A tryptophan, with its broad, flat indole ring, sits on a helix of our target, one turn from another tryptophan and just ahead of a pair of acidic residues. The target is an HTH hxlR-type domain-containing protein from Streptomyces, and the binder is a nanobody.

Target sequence: MQRMADRPIAKVLDTLSRRWSIPVIYAVAEGRCRFNDLHRHLEGINHKVLIETVYRLQRDGYLDGPLTAPGGRGRTEAPPYALTGLGWQLWGLIEDIDKWSKEREQYLVRAPAEFDRLAR

Starting nanobody: EVQLVESGGGLVQTGDSLRLSCAASGSDISNKDVAWFRQAPGKQRELVARVSSRGRLRYADFAKVRFTISRDTAKQTVYLQMSSLRPEDTAVYYCAVAYGVPLYWGQGTQVTVSS

The predicted pose of the binder on its target:
């Protein structure tokens, strides 16, 4: 019976492990809602990777917004990028993990170094 | 069904303080993510402040020093205490609650800060 690999935690961890998912979530959560704003803010991301990242976050239910590159003006355009309720909750979990790891930084850094030193 | 009603907005002068309230009904918000957003004319809606279901606070840079979000679970109410108000704080302020997948919004309350 294969349960661990099929569990929802694996899907969430897959999202969090992608290079730009967390930076995009933070940027949108803080108010950056247009594709060009995101691209400018996220130094080093190329246009294609940002398209793929926002598309995947939308597909996974964390982000709402246009499915193509942002553009257009006026009230008839689709809403800008925004976190869904699920995206908001994921953002909260990310912040909890960040706090947890920061408070334990010395142990997280020293433990593998000490293990490597002793295991020879 | 969750309903949110904002109140406490109005016309104030630069430097004044104002407390916004968001009364929730139809759901217990004590373990939910709740937030305040604002939208100025011609601008996109932006986060002001958030308190997570676990109590973690997040503030936009413009709000870090001057605004405080809090929650009163007995009254099922979320507050935004604003101090040292500036004309650029003029906006409609909305509260939001994350309940599962959908994000629920109130109707908004207008804050206008005159110079």

Numbering runs sequentially along each chain and follows no antibody convention. Every verdict on binding is a prediction drawn from scoring a modeled interface, so structures and outcomes alike are computed rather than measured.

The starting nanobody is our first working design. What happens if its CDR2 takes the substitution R50F?

Prediction: The substitution is expected to improve binding. With arginine, the nanobody has no reliable placement on the target; with phenylalanine, it settles with F50 against target W91. An aromatic ring plausibly suits that indole better than a flexible, charged chain does. R50F joins the working design.

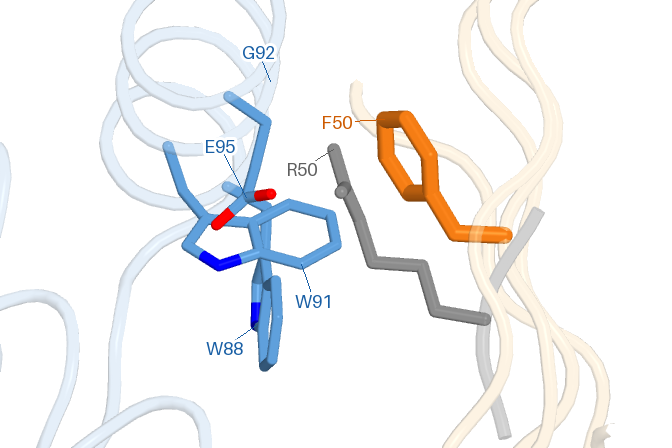
R50F beside target W88, W91, G92 and E95, with the old side chain in gray, the new one in orange and target residues in blue. Here and below, any dashes link polar atoms that lie close in one sampled model; a bond that most other predictions lack is treated as absent in the text.

What if we reverse a charge in CDR2, with R58E?

Prediction: The variant is far inferior by the score. Binder R58 rests against target W91, whereas glutamate leaves the complex without a dependable arrangement. Target E95 and D96 lie nearby, so repulsion between acids is a likely cause. We keep arginine.

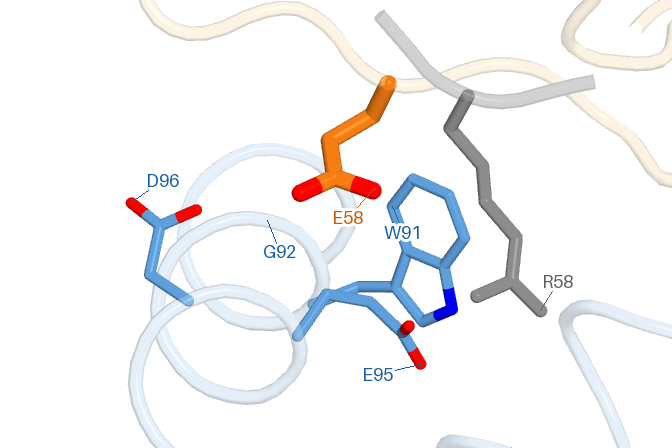
R58E with target W91, G92, E95 and D96.

How does CDR3 respond when G100I replaces a glycine with a branched hydrocarbon?

Prediction: Modeled binding is greatly impaired. The glycine only grazes target L86 and Q89, yet with isoleucine the nanobody cannot be placed with confidence. The loop may need glycine's small size or backbone freedom, and G100 stays.

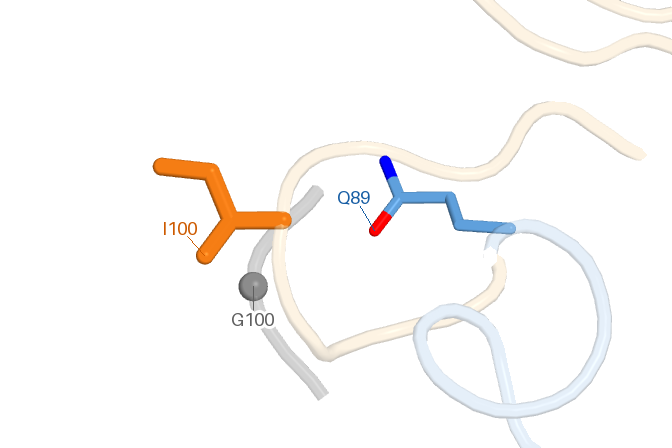
G100I beside target Q89.

Back in CDR2, what does F50K do?

Prediction: It is expected to impair binding severely. The contact between binder F50 and target W91 gives way to an uncertain complex. Lysine, like the original arginine, is long and positive, and apparently makes a poor stand-in for the ring.

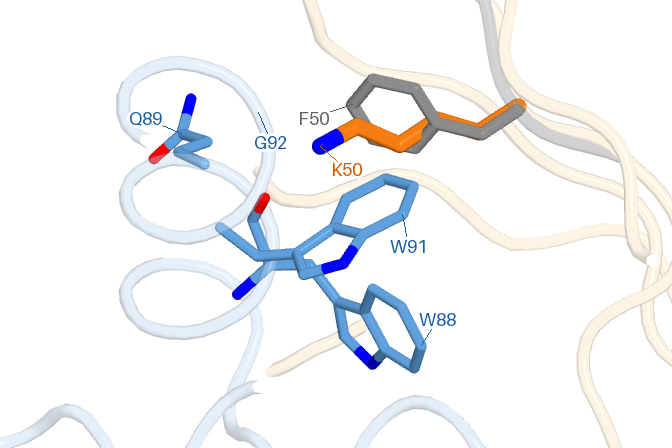
F50K laid onto the working design's pose, with target W88, Q89, W91 and G92.

And what of a small, uncharged residue there, F50T?

Prediction: This variant is inferior by the score. Again no clear binding mode replaces the one with F50 on target W91. Removing the positive charge therefore seems insufficient, and the large nonpolar surface probably matters in itself. We retain F50.

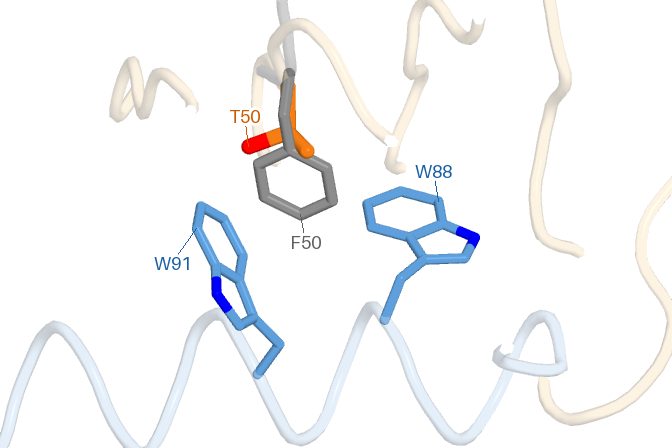
F50T with target W88 and W91.

The next trial lengthens a CDR1 side chain. What do you expect from A35L?

Prediction: Leucine is superior by the score. Alanine makes no lasting contact, but L35 reaches target W88, and binder V101 also comes to lie against target G61. The extra carbons probably fill space beside the indole. The working design now carries A35L and R50F.

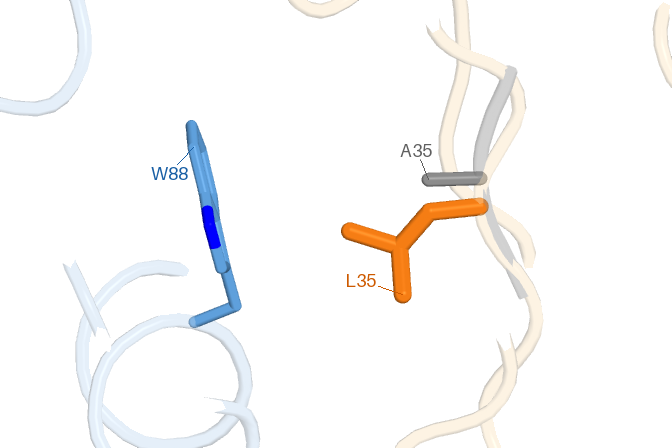
A35L beside target W88.

On this background, what follows from putting an acid into CDR3 with G100D?

Prediction: The substitution impairs computed binding. Where glycine brushes target L86 and Q89, D100 forms a main-chain hydrogen bond to target L86, as does binder Y99. However, binder V101 loses its own backbone bond to that residue and its contact with target G61, while binder D33 loses its hydrogen bond to target Q89. The loop seems to rearrange at a net cost, so glycine remains.

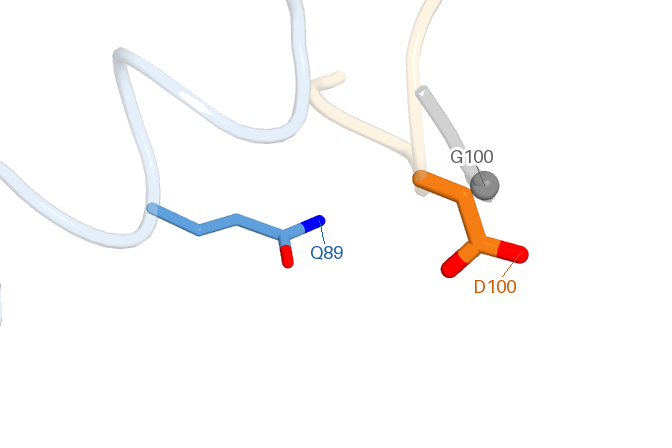
G100D beside target Q89.

Leucine and isoleucine have the same atoms. How does L35I compare?

Prediction: It comes out inferior by the score. Both residues touch target W88, but other contacts shift. Binder F50 gains contact with target G92, binder R58 a salt bridge to target E95, and binder G100 a backbone bond to target L86. Meanwhile binder D33 loses its hydrogen bond to target Q89, and binder Q44 and V101 leave target C33 and G61, respectively. Branching nearer the backbone may change how the nanobody sits. We keep leucine.

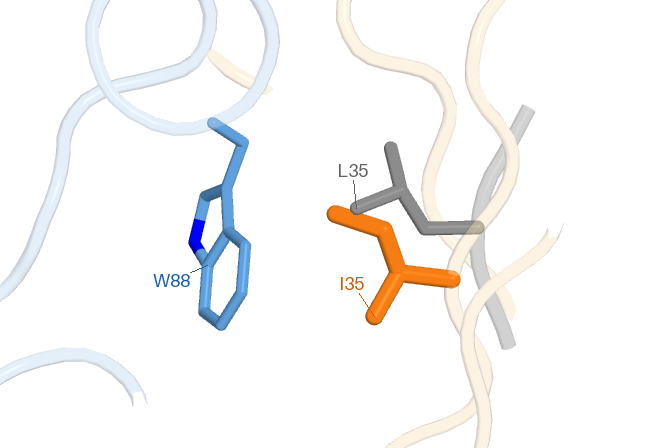
L35I beside target W88.

What happens when R58S puts a short, neutral side chain in CDR2?

Prediction: Computed binding is about unchanged. Arginine lies along target W91 and E95 and forms a salt bridge with target D96, while serine keeps only the W91 contact. That bridge may bring little net benefit, as is common for ion pairs exposed to water. The working design stays as it is.

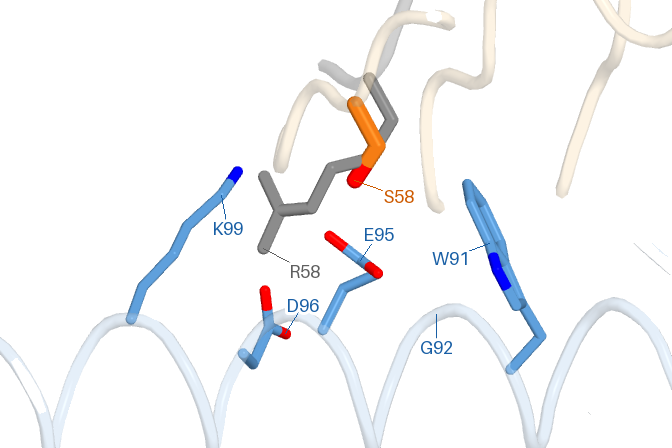
R58S with target W91, G92, E95, D96 and K99.

Suppose a CDR3 leucine becomes aromatic. How does L103F fare?

Prediction: By the score, it is far inferior. Binder L103 nestles against target G85 and W88, and with phenylalanine no convincing complex emerges. Glycine lets a partner approach the helix closely, and a rigid ring may not fit where leucine does.

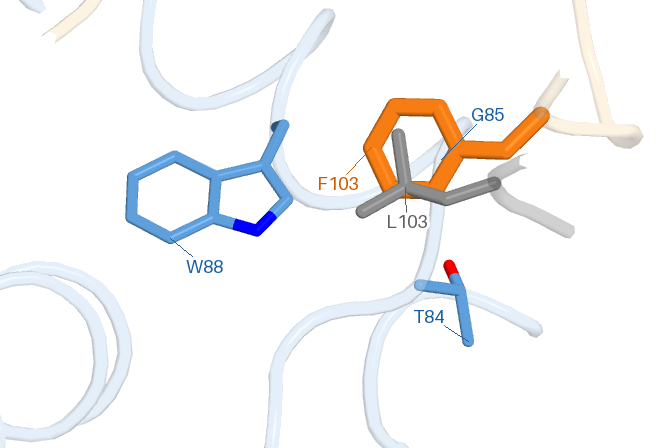
L103F with target T84, G85 and W88.

What if we shorten the CDR1 leucine, with L35V?

Prediction: Valine is expected to impair binding. It still meets target W88, binder R54 gains a salt bridge to target D96, and binder R56 reaches target E95 and K99. But binder R58 leaves target E95, binder Q44 leaves target C33, and binder D33 loses its hydrogen bond to target Q89. Those last two losses also occur with isoleucine, suggesting that leucine's shape seats the nanobody better. L35 stays.

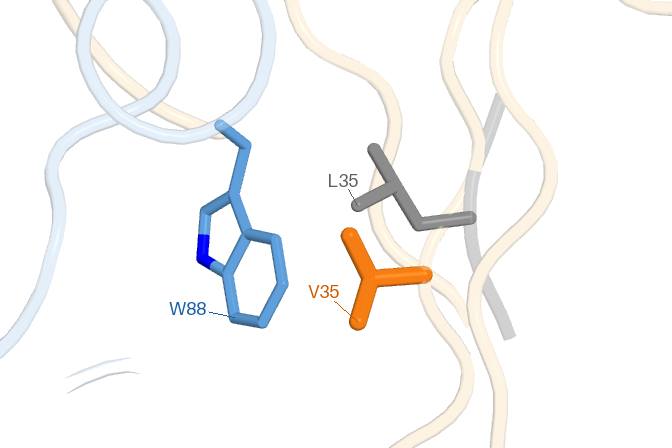
L35V beside target W88.

Arginine can stack on tryptophan. What does L103R bring to CDR3?

Prediction: It sharply impairs modeled binding. Leucine's fit against target G85 and W88 is replaced by no trustworthy arrangement. Burying a charge there may cost more than any stacking could repay.

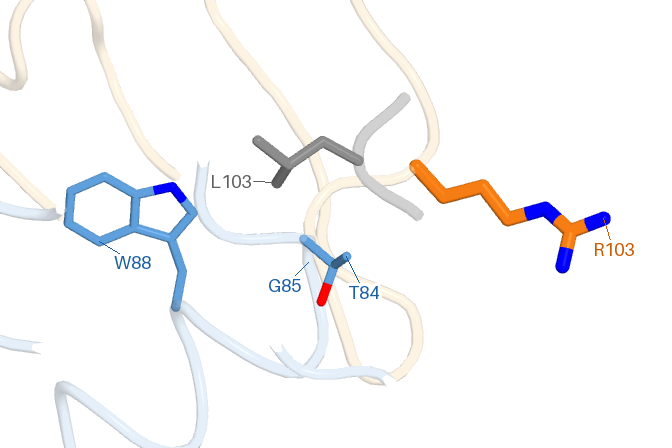
L103R laid onto the working design's pose, with target T84, G85 and W88.

How about L103Q, neutral and closer to leucine in size?

Prediction: Glutamine is also far inferior by the score. Without leucine on target G85 and W88, the nanobody's placement is again unresolved. Taken together, the substitutions here suggest a need for both nonpolar character and a particular shape. We keep L103.

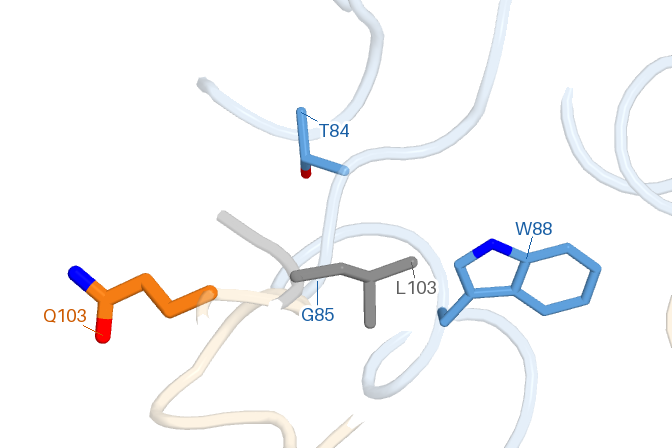
L103Q with target T84, G85 and W88.

What comes of stiffening CDR3 with V101P?

Prediction: Proline impairs computed binding. Valine touches target G61 and T84 and makes backbone hydrogen bonds with target G85 and L86. Proline keeps the G85 bond but shifts its packing to L86, whose backbone now pairs with binder G100. Its constrained ring and missing amide hydrogen probably disturb the pairing, so valine remains.

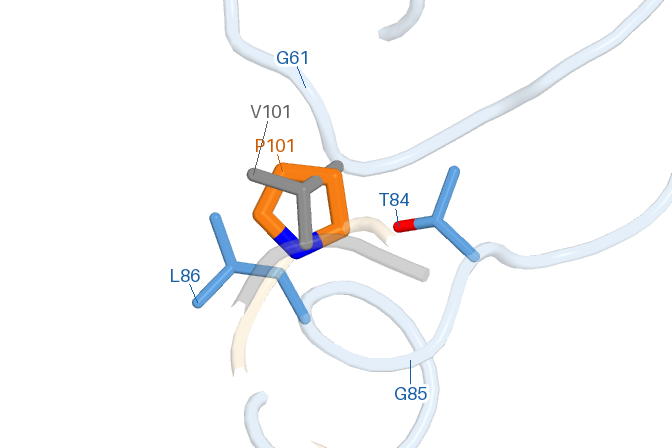
V101P with target G61, T84, G85 and L86.

What if one positive residue replaces another in CDR2, with R58K?

Prediction: Lysine is superior by the score. It preserves arginine's contacts with target W91 and E95 and the salt bridge to target D96, and it also lies against target G92. Since serine roughly matches arginine, the gain may owe more to fit along the helix than to charge. R58K enters the working design.

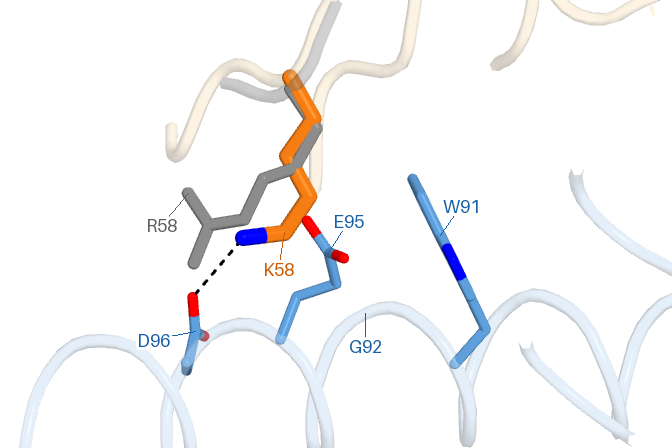
R58K with target W91, G92, E95 and D96.

What does trimming a CDR3 side chain with V101A do?

Prediction: The substitution is expected to impair binding. Alanine keeps the backbone bonds to target G85 and L86 but loses valine's contact with target T84, and binder D33 no longer rests on target Q89. Binder F50 gains contact with target G92, and binder G100 gains hydrogen bonds to target L86 and Q89, apparently without compensating. Proline also loses the T84 contact, which suggests that valine's side chain contributes. We retain V101.

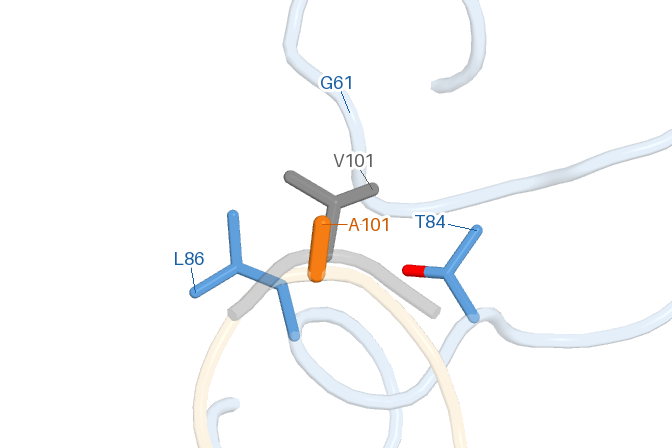
V101A with target G61, T84 and L86.

The best design overall carries A35L, R50F and R58K. It is far superior to the start by the score, although confidence in its predicted interface is only moderate.

Final nanobody: EVQLVESGGGLVQTGDSLRLSCAASGSDISNKDVLWFRQAPGKQRELVAFVSSRGRLKYADFAKVRFTISRDTAKQTVYLQMSSLRPEDTAVYYCAVAYGVPLYWGQGTQVTVSS

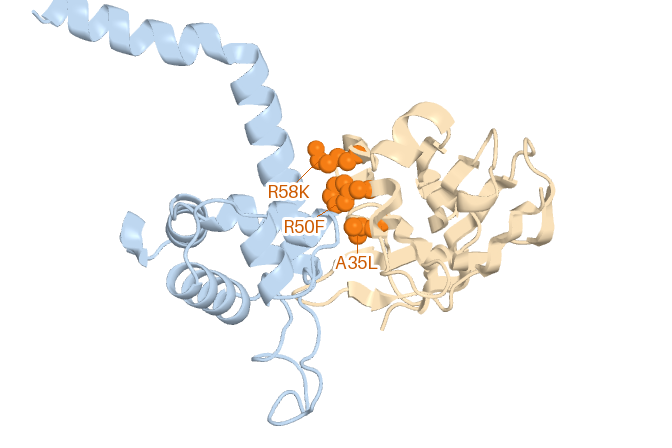
The whole final complex, with the target in pale blue, the binder in pale orange and the side chains from A35L, R50F and R58K as orange spheres.

So what does this target want from a binder? The predictions favor well-fitted nonpolar cover for its tryptophans: binder L35, F37 and L103 around target W88, binder F50 on target W91, and binder L47 touching both. In CDR3 they favor glycine at 100 and valine at 101, whose backbone pairs with target G85 and L86. Toward the acidic stretch, they favor lysine at binder position 58, which follows the helix and joins binder R56 in pairing with target D96. Binder D33 and A98 on target Q89, and binder Q44 on target C33, round out the modeled interface, though no trial varies them.

The predictions disfavor an acid at binder position 58, charged or small polar residues at 50, short or beta-branched ones at 35, isoleucine or aspartate at 100, proline or alanine at 101, and aromatic or polar replacements at 103. Throughout, they favor side chains whose shape fits the target and preserves the surrounding contacts.